# Reading a nanobody interface, mutant by mutant

The starting design is a 124-residue nanobody directed at 3-deoxy-manno-octulosonate cytidylyltransferase from Clostridia.

Target sequence: MKIIGVIPARYSSSRLPGKPLADIFGKPMIWRVYQQVSQVKSFDEIYVATDDDRIEAVCKQYHMPVLMTGRDTPNHIHRVVVSNSL

Starting nanobody: QVQLQESGGGLEQAGDSLRLSCAASGLTSSTRPSGWFRQAPGKEREFVAYITSVFGSTYYTNSVKGRFTISRDNAKNTVYLQMNSLKPEDTAVYYCARARNGRPLTSVNDDDYWGQGTQVTVSS

This is the structural model for those sequences.
């Protein structure tokens, strides 16, 4: 059984548009969140899930695995654990 | 016990292509990222490329984007690095790695699985 961590990140959240890309001491907030989730040793892989090309581009810049929602589908042998969204 | 063995290194001229292979034995799980690092003389081992296990997504250091392609053959438990448009700056010992946990293979972690390295030399 594979255990996948998923960090949901949307550009147009109701509270703060662009929040996942906000600069926190020289790094995007999504990068900071990814580092914290990476401390969970039980995840086999960790992905950011987003619907926005800007968030995807930043994830690729920082080499953080990213899934575009609606296009990338986990297969049935995976267990997905969703962290708090941004 | 896990063993990773690189192959395909050699001497090339600038502009040429070379394909590295990394065969894994003793590790049957394909649940973790696989990747390549390199170490030039006098420098620290640096990230080159990695590929994720679940979706096969690929990630590259900036200096190799557009020139190098990482891929894997799960049936052979083998990871490849296709290196096109080689430059003298690509001269290094290339190491393959397999992640022990779910972190991206973008920094050296002694807890990961490592091969012994294969030399790539690119002359001008």
């Amino acid at each position: 059984m594979k255990i996948i961590g998923v960090i949901p990140a949307r550009y147009s959240s109701s509270r703060l548009p662009g929040k996942p890309l906000a600069d926190i001491f020289g790094k995007p907030m999504i990068w900071r969140v990814y580092q914290q989730v990476s401390q969970v040793k039980s995840f086999d892989e960790i992905y950011v899930a987003t619907d926005d090309d800007r968030i995807e581009a930043v994830c690729k810049q920082y080499h953080m695995p990213v899934l575009m929602t609606g296009r990338d589908t986990p297969n049935h042998i995976h267990r997905v654990v969703v962290s708090n969204s941004l | 016990q896990v063993q990773l063995q690189e192959s395909g290194g050699g001497l090339e001229q600038a502009g040429d292509s070379l394909r590295l292979s990394c065969a894994a034995s003793g590790l049957t799980s394909s649940t973790r990222p696989s990747g390549w690092f390199r170490q030039a003389p006098g420098k620290e081992r640096e990230f080159v490329a990695y590929i994720t296990s679940v979706f096969g997504s690929t990630y590259y250091t900036n200096s190799v984007k557009g020139r190098f392609t990482i891929s894997r053959d799960n049936a052979k438990n083998t990871v490849y690095l296709q290196m096109n448009s080689l430059k003298p700056e690509d001269t290094a010992v290339y190491y393959c790695a397999r992640a022990r946990n779910g972190r991206p293979l973008t920094s050296v972690n002694d807890d990961d699985y490592w091969g012994q390295g294969t030399q790539v030399t690119v002359s001008s």

Every structure and binding outcome here is a prediction, with no experiment behind it. Numbering runs sequentially along each chain and follows no antibody scheme.

The binder's CDR2 lies against the target's strand residues I4, E45, Y47, V66 and L67 and its H63–P65 loop. CDR1 meets target K2, D44 and E45, while CDR3 reaches target Y34, F43 and H63. Each mutant is built on and compared with the template, the best design so far.

## P104I

Q: CDR3's P104 rests against the target's helical Y34. Is the nanobody a worse binder after P104I?

A: No, it is predicted to bind about the same, so the template stays. Isoleucine keeps Y34 and reaches target P65, while binder Y50 stops packing on target H63, perhaps offsetting any gain.

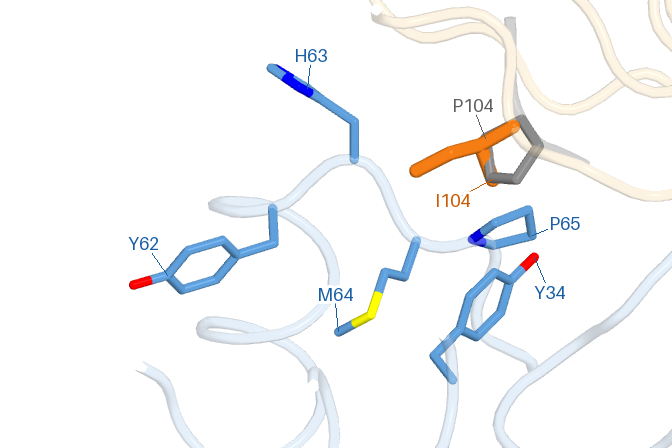
P104I near target Y34 and P65, with the old side chain gray, the new one orange and target residues blue. Throughout, dashed lines are the polar contacts of just the one model drawn; a bond that most other predictions lack is treated as absent in the text.

## R32N/T52S/F55G

Q: Binder R32 forms a salt bridge with target D44, T52 hydrogen-bonds to target Y47, and F55 lies against target Y47, L67 and P74. Would R32N/T52S/F55G compromise the hold?

A: Yes, the predicted hold weakens, and no reliable pose emerges. Losing the charge or the aromatic ring could each be costly.

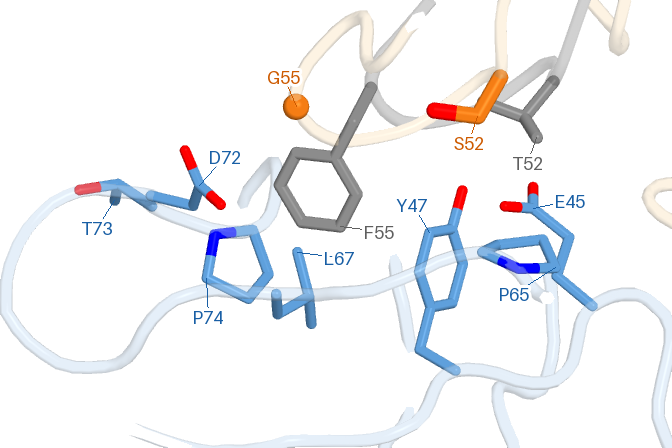
F55G and T52S near target Y47, P65, L67 and P74.

## Y50Q/T52K/R103G

Q: Binder Y50 hydrogen-bonds to the target's H63 backbone, T52 sits by target Y47 and P65, and R103 grazes target S38. In short, what should Y50Q/T52K/R103G do?

A: It is expected to diminish binding. The placement becomes uncertain; a long, charged lysine may fit poorly in threonine's space, though the other mutations could contribute.

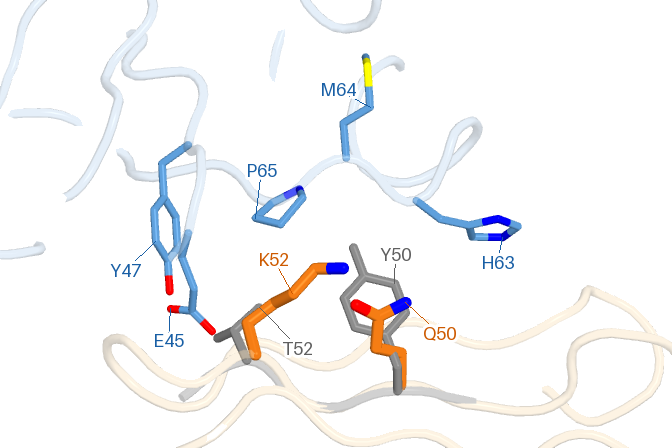
T52K and Y50Q overlaid on the template's pose, near target Y47, H63 and P65.

## Y50H/V54S

Q: Binder Y50 leans on target H63 and P65, and V54 on target I4 and E45. Should Y50H/V54S bind worse than the template?

A: Yes, it is predicted to be worse, with no dependable pose. Histidine may fall short of tyrosine's hydrogen bond, and serine offers I4 little nonpolar surface.

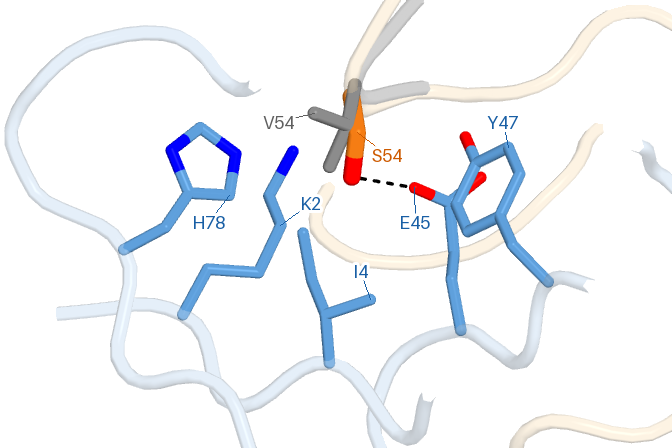
V54S near target I4, E45 and Y47.

## Y59M

Q: Binder Y59 covers target H63, M64 and P65 and hydrogen-bonds to the V66 backbone. How does Y59M alter the interaction?

A: The modelled interaction is about as strong, and the template stays. Methionine keeps the packing without the hydrogen bond, while binder T52 gains contact with target E45 and Y47. That bond appears dispensable here.

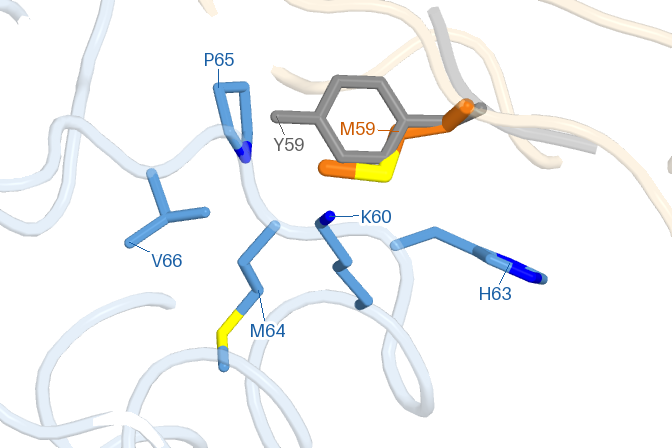
Y59M beside target H63, M64, P65 and V66.

## G102D

Q: CDR3's G102 makes a backbone-to-backbone hydrogen bond with target F43. Is G102D a worse binder?

A: Yes, it is predicted to bind worse, and its pose is unresolved. Aspartate brings negative charge near target D44 and E45, so repulsion is a plausible cause.

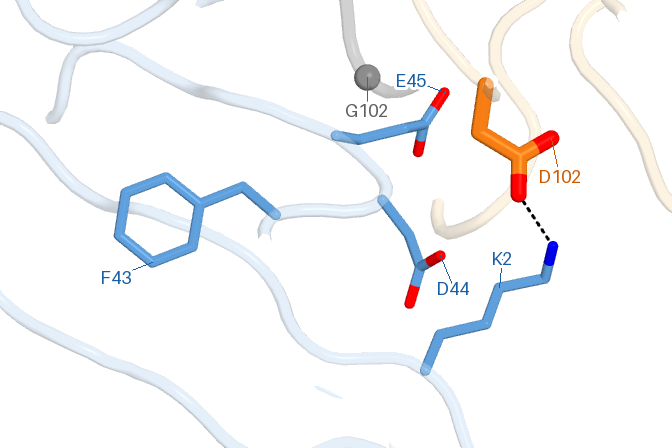
G102D near target F43, D44 and E45.

## R32L/T52V/V54F

Q: Binder R32 pairs with target D44, T52 bonds to target Y47, and V54 touches target I4. Would R32L/T52V/V54F loosen the hold?

A: Probably so, and the model finds no convincing pose. The mutant gives up a charge and a hydroxyl while adding bulk at 54; their separate costs are unknown.

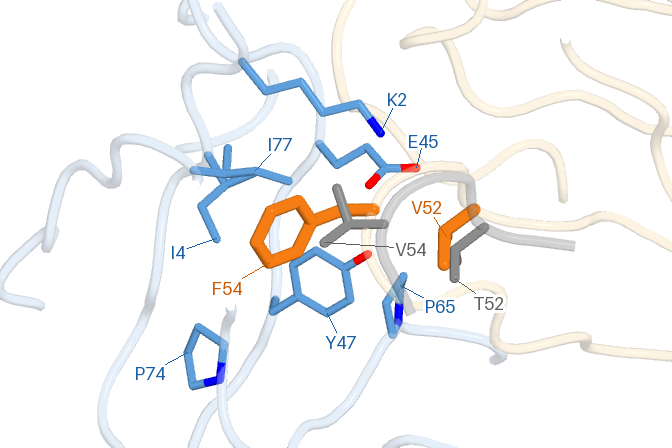
V54F and T52V near target I4, E45, Y47 and P65.

## T31S/Y50S/V54L

Q: Binder T31 touches target K2 and D44, Y50 meets target H63 and P65, and V54 meets target I4 and E45. What is the expected effect of T31S/Y50S/V54L?

A: Binding is expected to diminish, with the docking left uncertain. Serine probably cannot span the gap that Y50 fills, and leucine may crowd the strands.

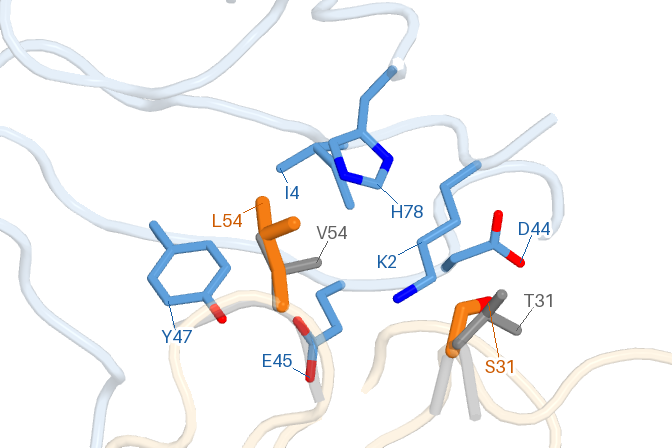
V54L and T31S near target K2, I4, D44 and E45.

## F55D/Y59E

Q: Binder F55 lies on target Y47, L67 and P74, and Y59 on the target's H63–P65 loop. Should F55D/Y59E bind worse than the template?

A: Yes, the prediction is worse, without a trustworthy pose. Carboxylates replace rings on largely nonpolar surfaces, where shedding their water is probably expensive.

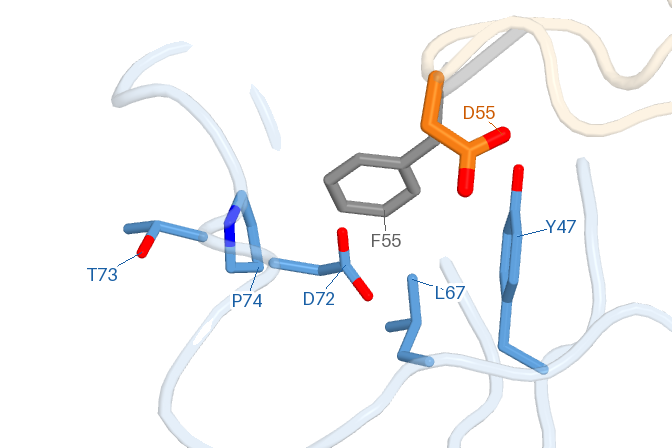
F55D overlaid on the template's pose, near target Y47, L67 and P74.

## T31L/Y59R

Q: Binder T31 contacts target K2 and D44, and Y59 spans target H63 to V66. How does T31L/Y59R alter the interaction?

A: The predicted interaction is diminished, and no clear pose forms. Arginine near target K60 may be unfavorable, as may leucine among charged neighbors.

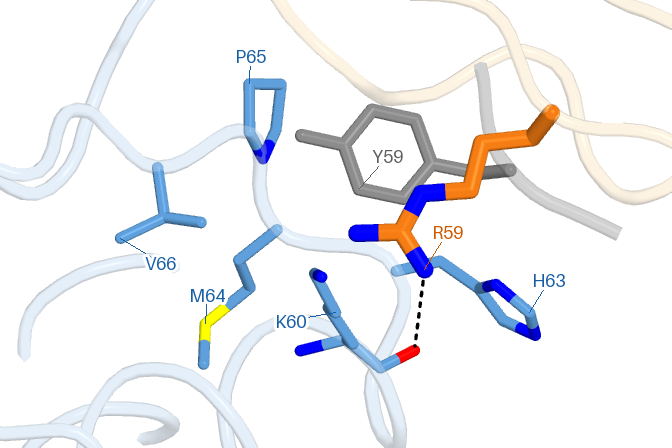
Y59R near target K60, H63 and P65.

## T31I/T52P/F55Y

Q: Binder T31 sits by target K2 and D44, while T52 and F55 both engage target Y47. Is T31I/T52P/F55Y a worse binder?

A: Yes, it is computed to bind worse, with its position in doubt. Proline removes the hydroxyl at 52 and could distort CDR2, although it is not tested alone.

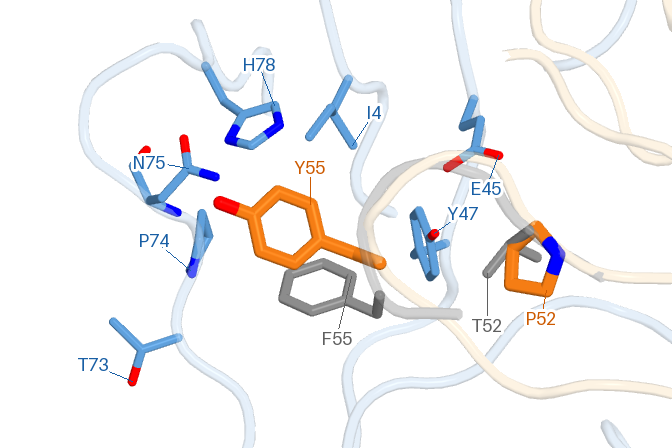
F55Y and T52P overlaid on the template's pose, near target E45, Y47 and P74.

## S30T

Q: CDR1's S30 has no lasting contact with the target. Would S30T compromise the hold?

A: Unlikely; the predicted hold is about the same, and the template stays. Threonine also remains off the target, which probably explains the indifference, though binder Y50 loses its packing on target H63.

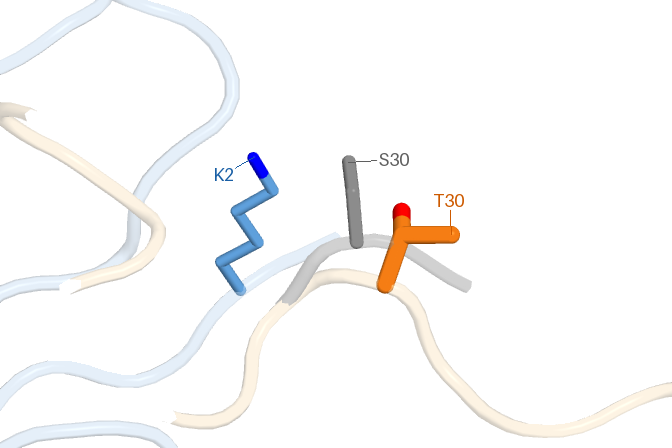
S30T near target K2.

## Y59L

Q: Binder Y59 lies along target H63–P65 and bonds to the V66 backbone. Briefly, what should Y59L do?

A: It is expected to diminish binding, and no firm pose results. Since methionine is tolerated, shape may be the issue: shorter, branched leucine may not lie along the loop as well.

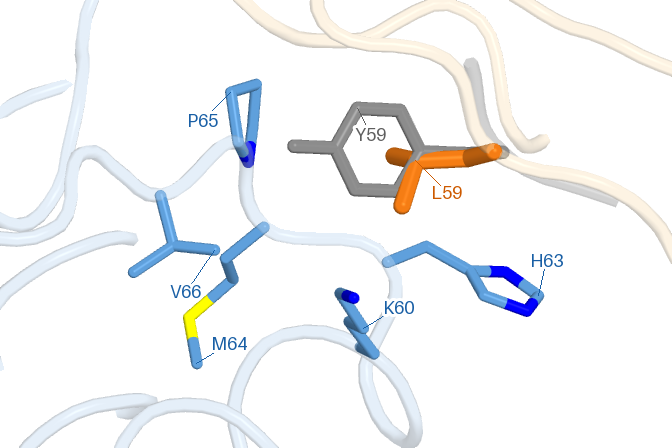
Y59L beside target H63, M64, P65 and V66.

## P33A

Q: CDR1's P33 presses on target E45. Should P33A bind worse than the template?

A: No, it is predicted to bind better and becomes the template. Alanine only brushes E45, and binder Y50 stops packing on target H63, so the contacts do not explain the gain. Removing proline may let CDR1 relax.

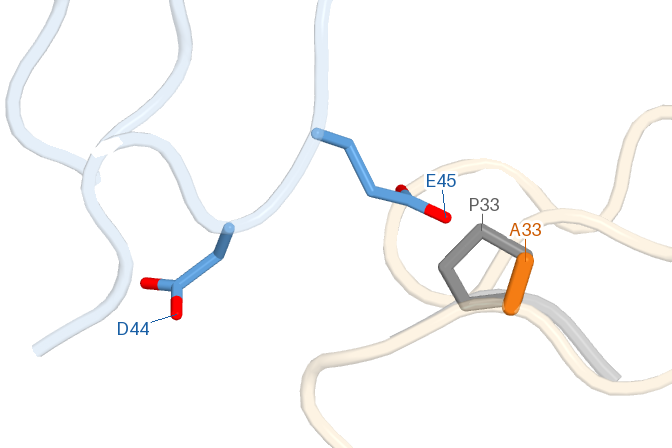
P33A near target D44 and E45.

## Y50W/S53F/Y59R

Q: Binder Y50 bonds to the target's H63 backbone, S53's backbone bonds to target E45, and Y59 covers the target's H63–P65 loop. How does Y50W/S53F/Y59R alter the interaction?

A: The predicted interaction is greatly diminished, with no credible pose. Larger rings and a new charge may disrupt CDR2's close fit.

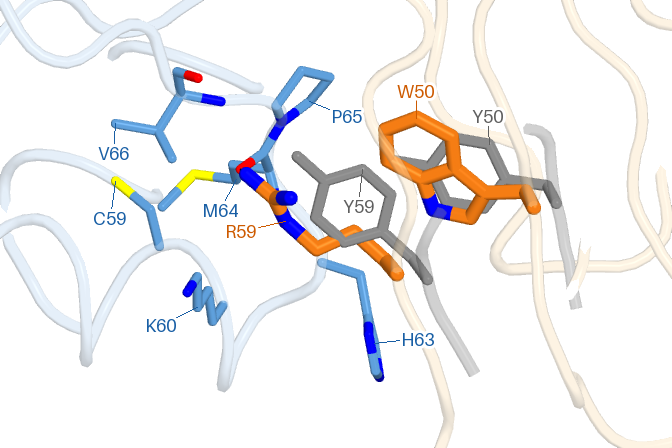
Y59R and Y50W near target K60, H63, P65 and V66.

## P104Y

Q: Binder P104 still rests on target Y34. Is P104Y a worse binder?

A: Yes, it is predicted to bind far worse and finds no settled pose. Isoleucine is tolerated here in the starting design, so tyrosine's size is a likelier problem than the loss of proline.

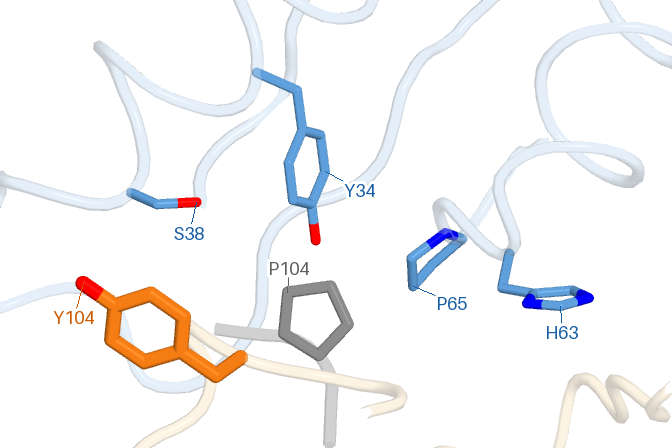
P104Y near target Y34, S38, H63 and P65.

## T31S/S57L

Q: Binder T31 now packs against target K2, and CDR2's S57 skims target Y47. Would T31S/S57L compromise the hold?

A: Unlikely; the predicted hold tightens, and this becomes the template. S31 only grazes K2, while L57 settles on target Y47 and P65. Binder Y59 trades target M64 for K60, and V54 stops packing on target E45. Leucine's added nonpolar contact is a plausible reason, but neither mutation is isolated.

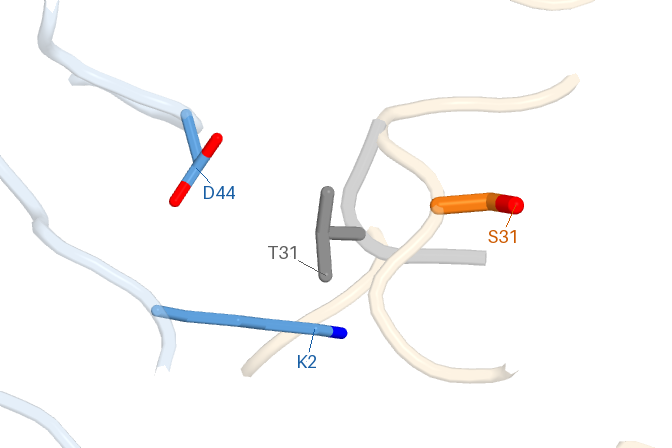
T31S near target K2 and D44.

## G102P/P104I/T106S

Q: In CDR3, G102 bonds to the target's F43 backbone, P104 touches target Y34, and T106 touches target H63. What is the expected effect of G102P/P104I/T106S?

A: It is expected to enhance binding and becomes the template. P102 exchanges the backbone bond for packing on target F43 and I46, I104 meets target Y34, H63 and M64, and S106 adds a hydrogen bond to H63. Binder Y59 gains a bond to the target's M64 backbone, while Y60 and R103 let go of target H63 and S38.

CDR3 seems to fit the nonpolar surface more closely. P104I alone makes little difference earlier, so the gain may depend on its companions or the changed template.

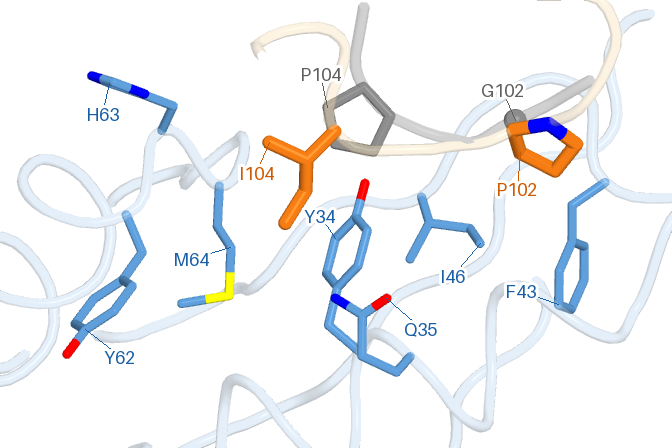
G102P and P104I near target Y34, F43, I46, H63 and M64.

## Y50V/V54A/Y59F

Q: Binder Y50 bonds to the target's H63 backbone, V54 touches target I4, Y47 and H78, and Y59 bonds to the target's M64 and V66 backbone. Should Y50V/V54A/Y59F bind worse than the template?

A: Yes, it is predicted to be worse, so the template stays. V50 loses touch with the target. F59 still packs on the loop but loses the hydrogen bonds and target K60. A54 keeps its neighbors and adds a backbone bond to H78. Binder P102 gains one to target S38, and T52 stops packing on target Y47. The missing tyrosine hydroxyls may together account for the decline.

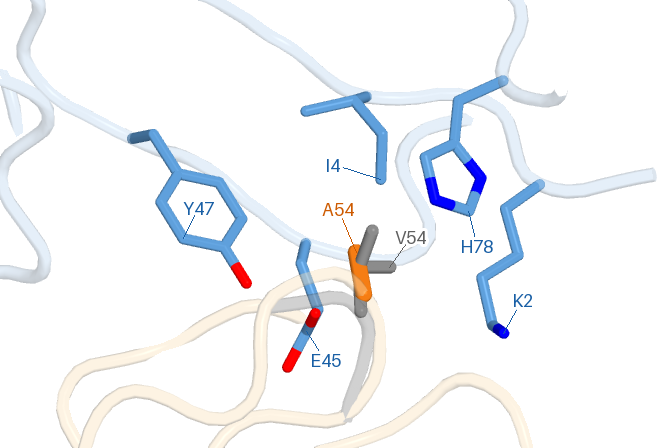
V54A near target I4, E45, Y47 and H78.

## What this target wants from a binder

The best design carries T31S/P33A/S57L/G102P/P104I/T106S. It is predicted to bind far better than the start, with a confidently modelled interface.

Final sequence: QVQLQESGGGLEQAGDSLRLSCAASGLTSSSRASGWFRQAPGKEREFVAYITSVFGLTYYTNSVKGRFTISRDNAKNTVYLQMNSLKPEDTAVYYCARARNPRILSSVNDDDYWGQGTQVTVSS

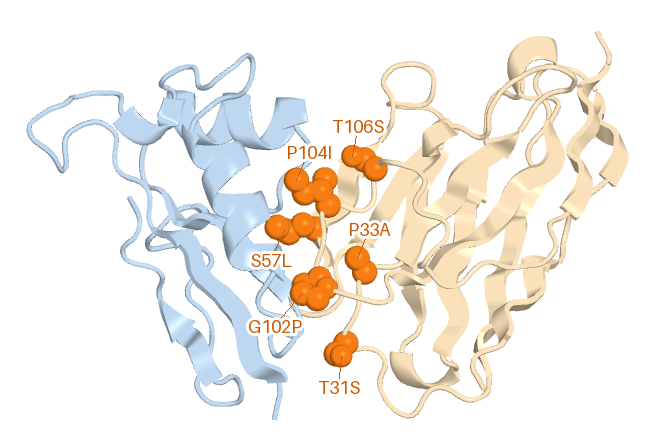
The final complex, with the target pale blue, the binder pale orange and side chains changed from the start as orange spheres.

The predictions favor a CDR2 that keeps its backbone bonds to target E45 and Y47 and covers the surface around target I4, Y47, P65 and L67. That means compact V54, aromatic F55 and nonpolar L57, with Y50 and T52 supplying hydrogen bonds. Every mutant altering 50, 52, 54 or 55 fares worse, though always with several mutations at once. Position 59 suits tyrosine and tolerates methionine, but not leucine.

In CDR3, the predictions favor moderately sized nonpolar residues, P102 against target F43 and I46 and I104 against Y34 and M64, together with S106 bonding to target H63. In CDR1, they favor alanine at 33 and retain R32's salt bridge to target D44.

They argue against aspartate at 102, tyrosine at 104 and, less directly, new charges on CDR2's packing face.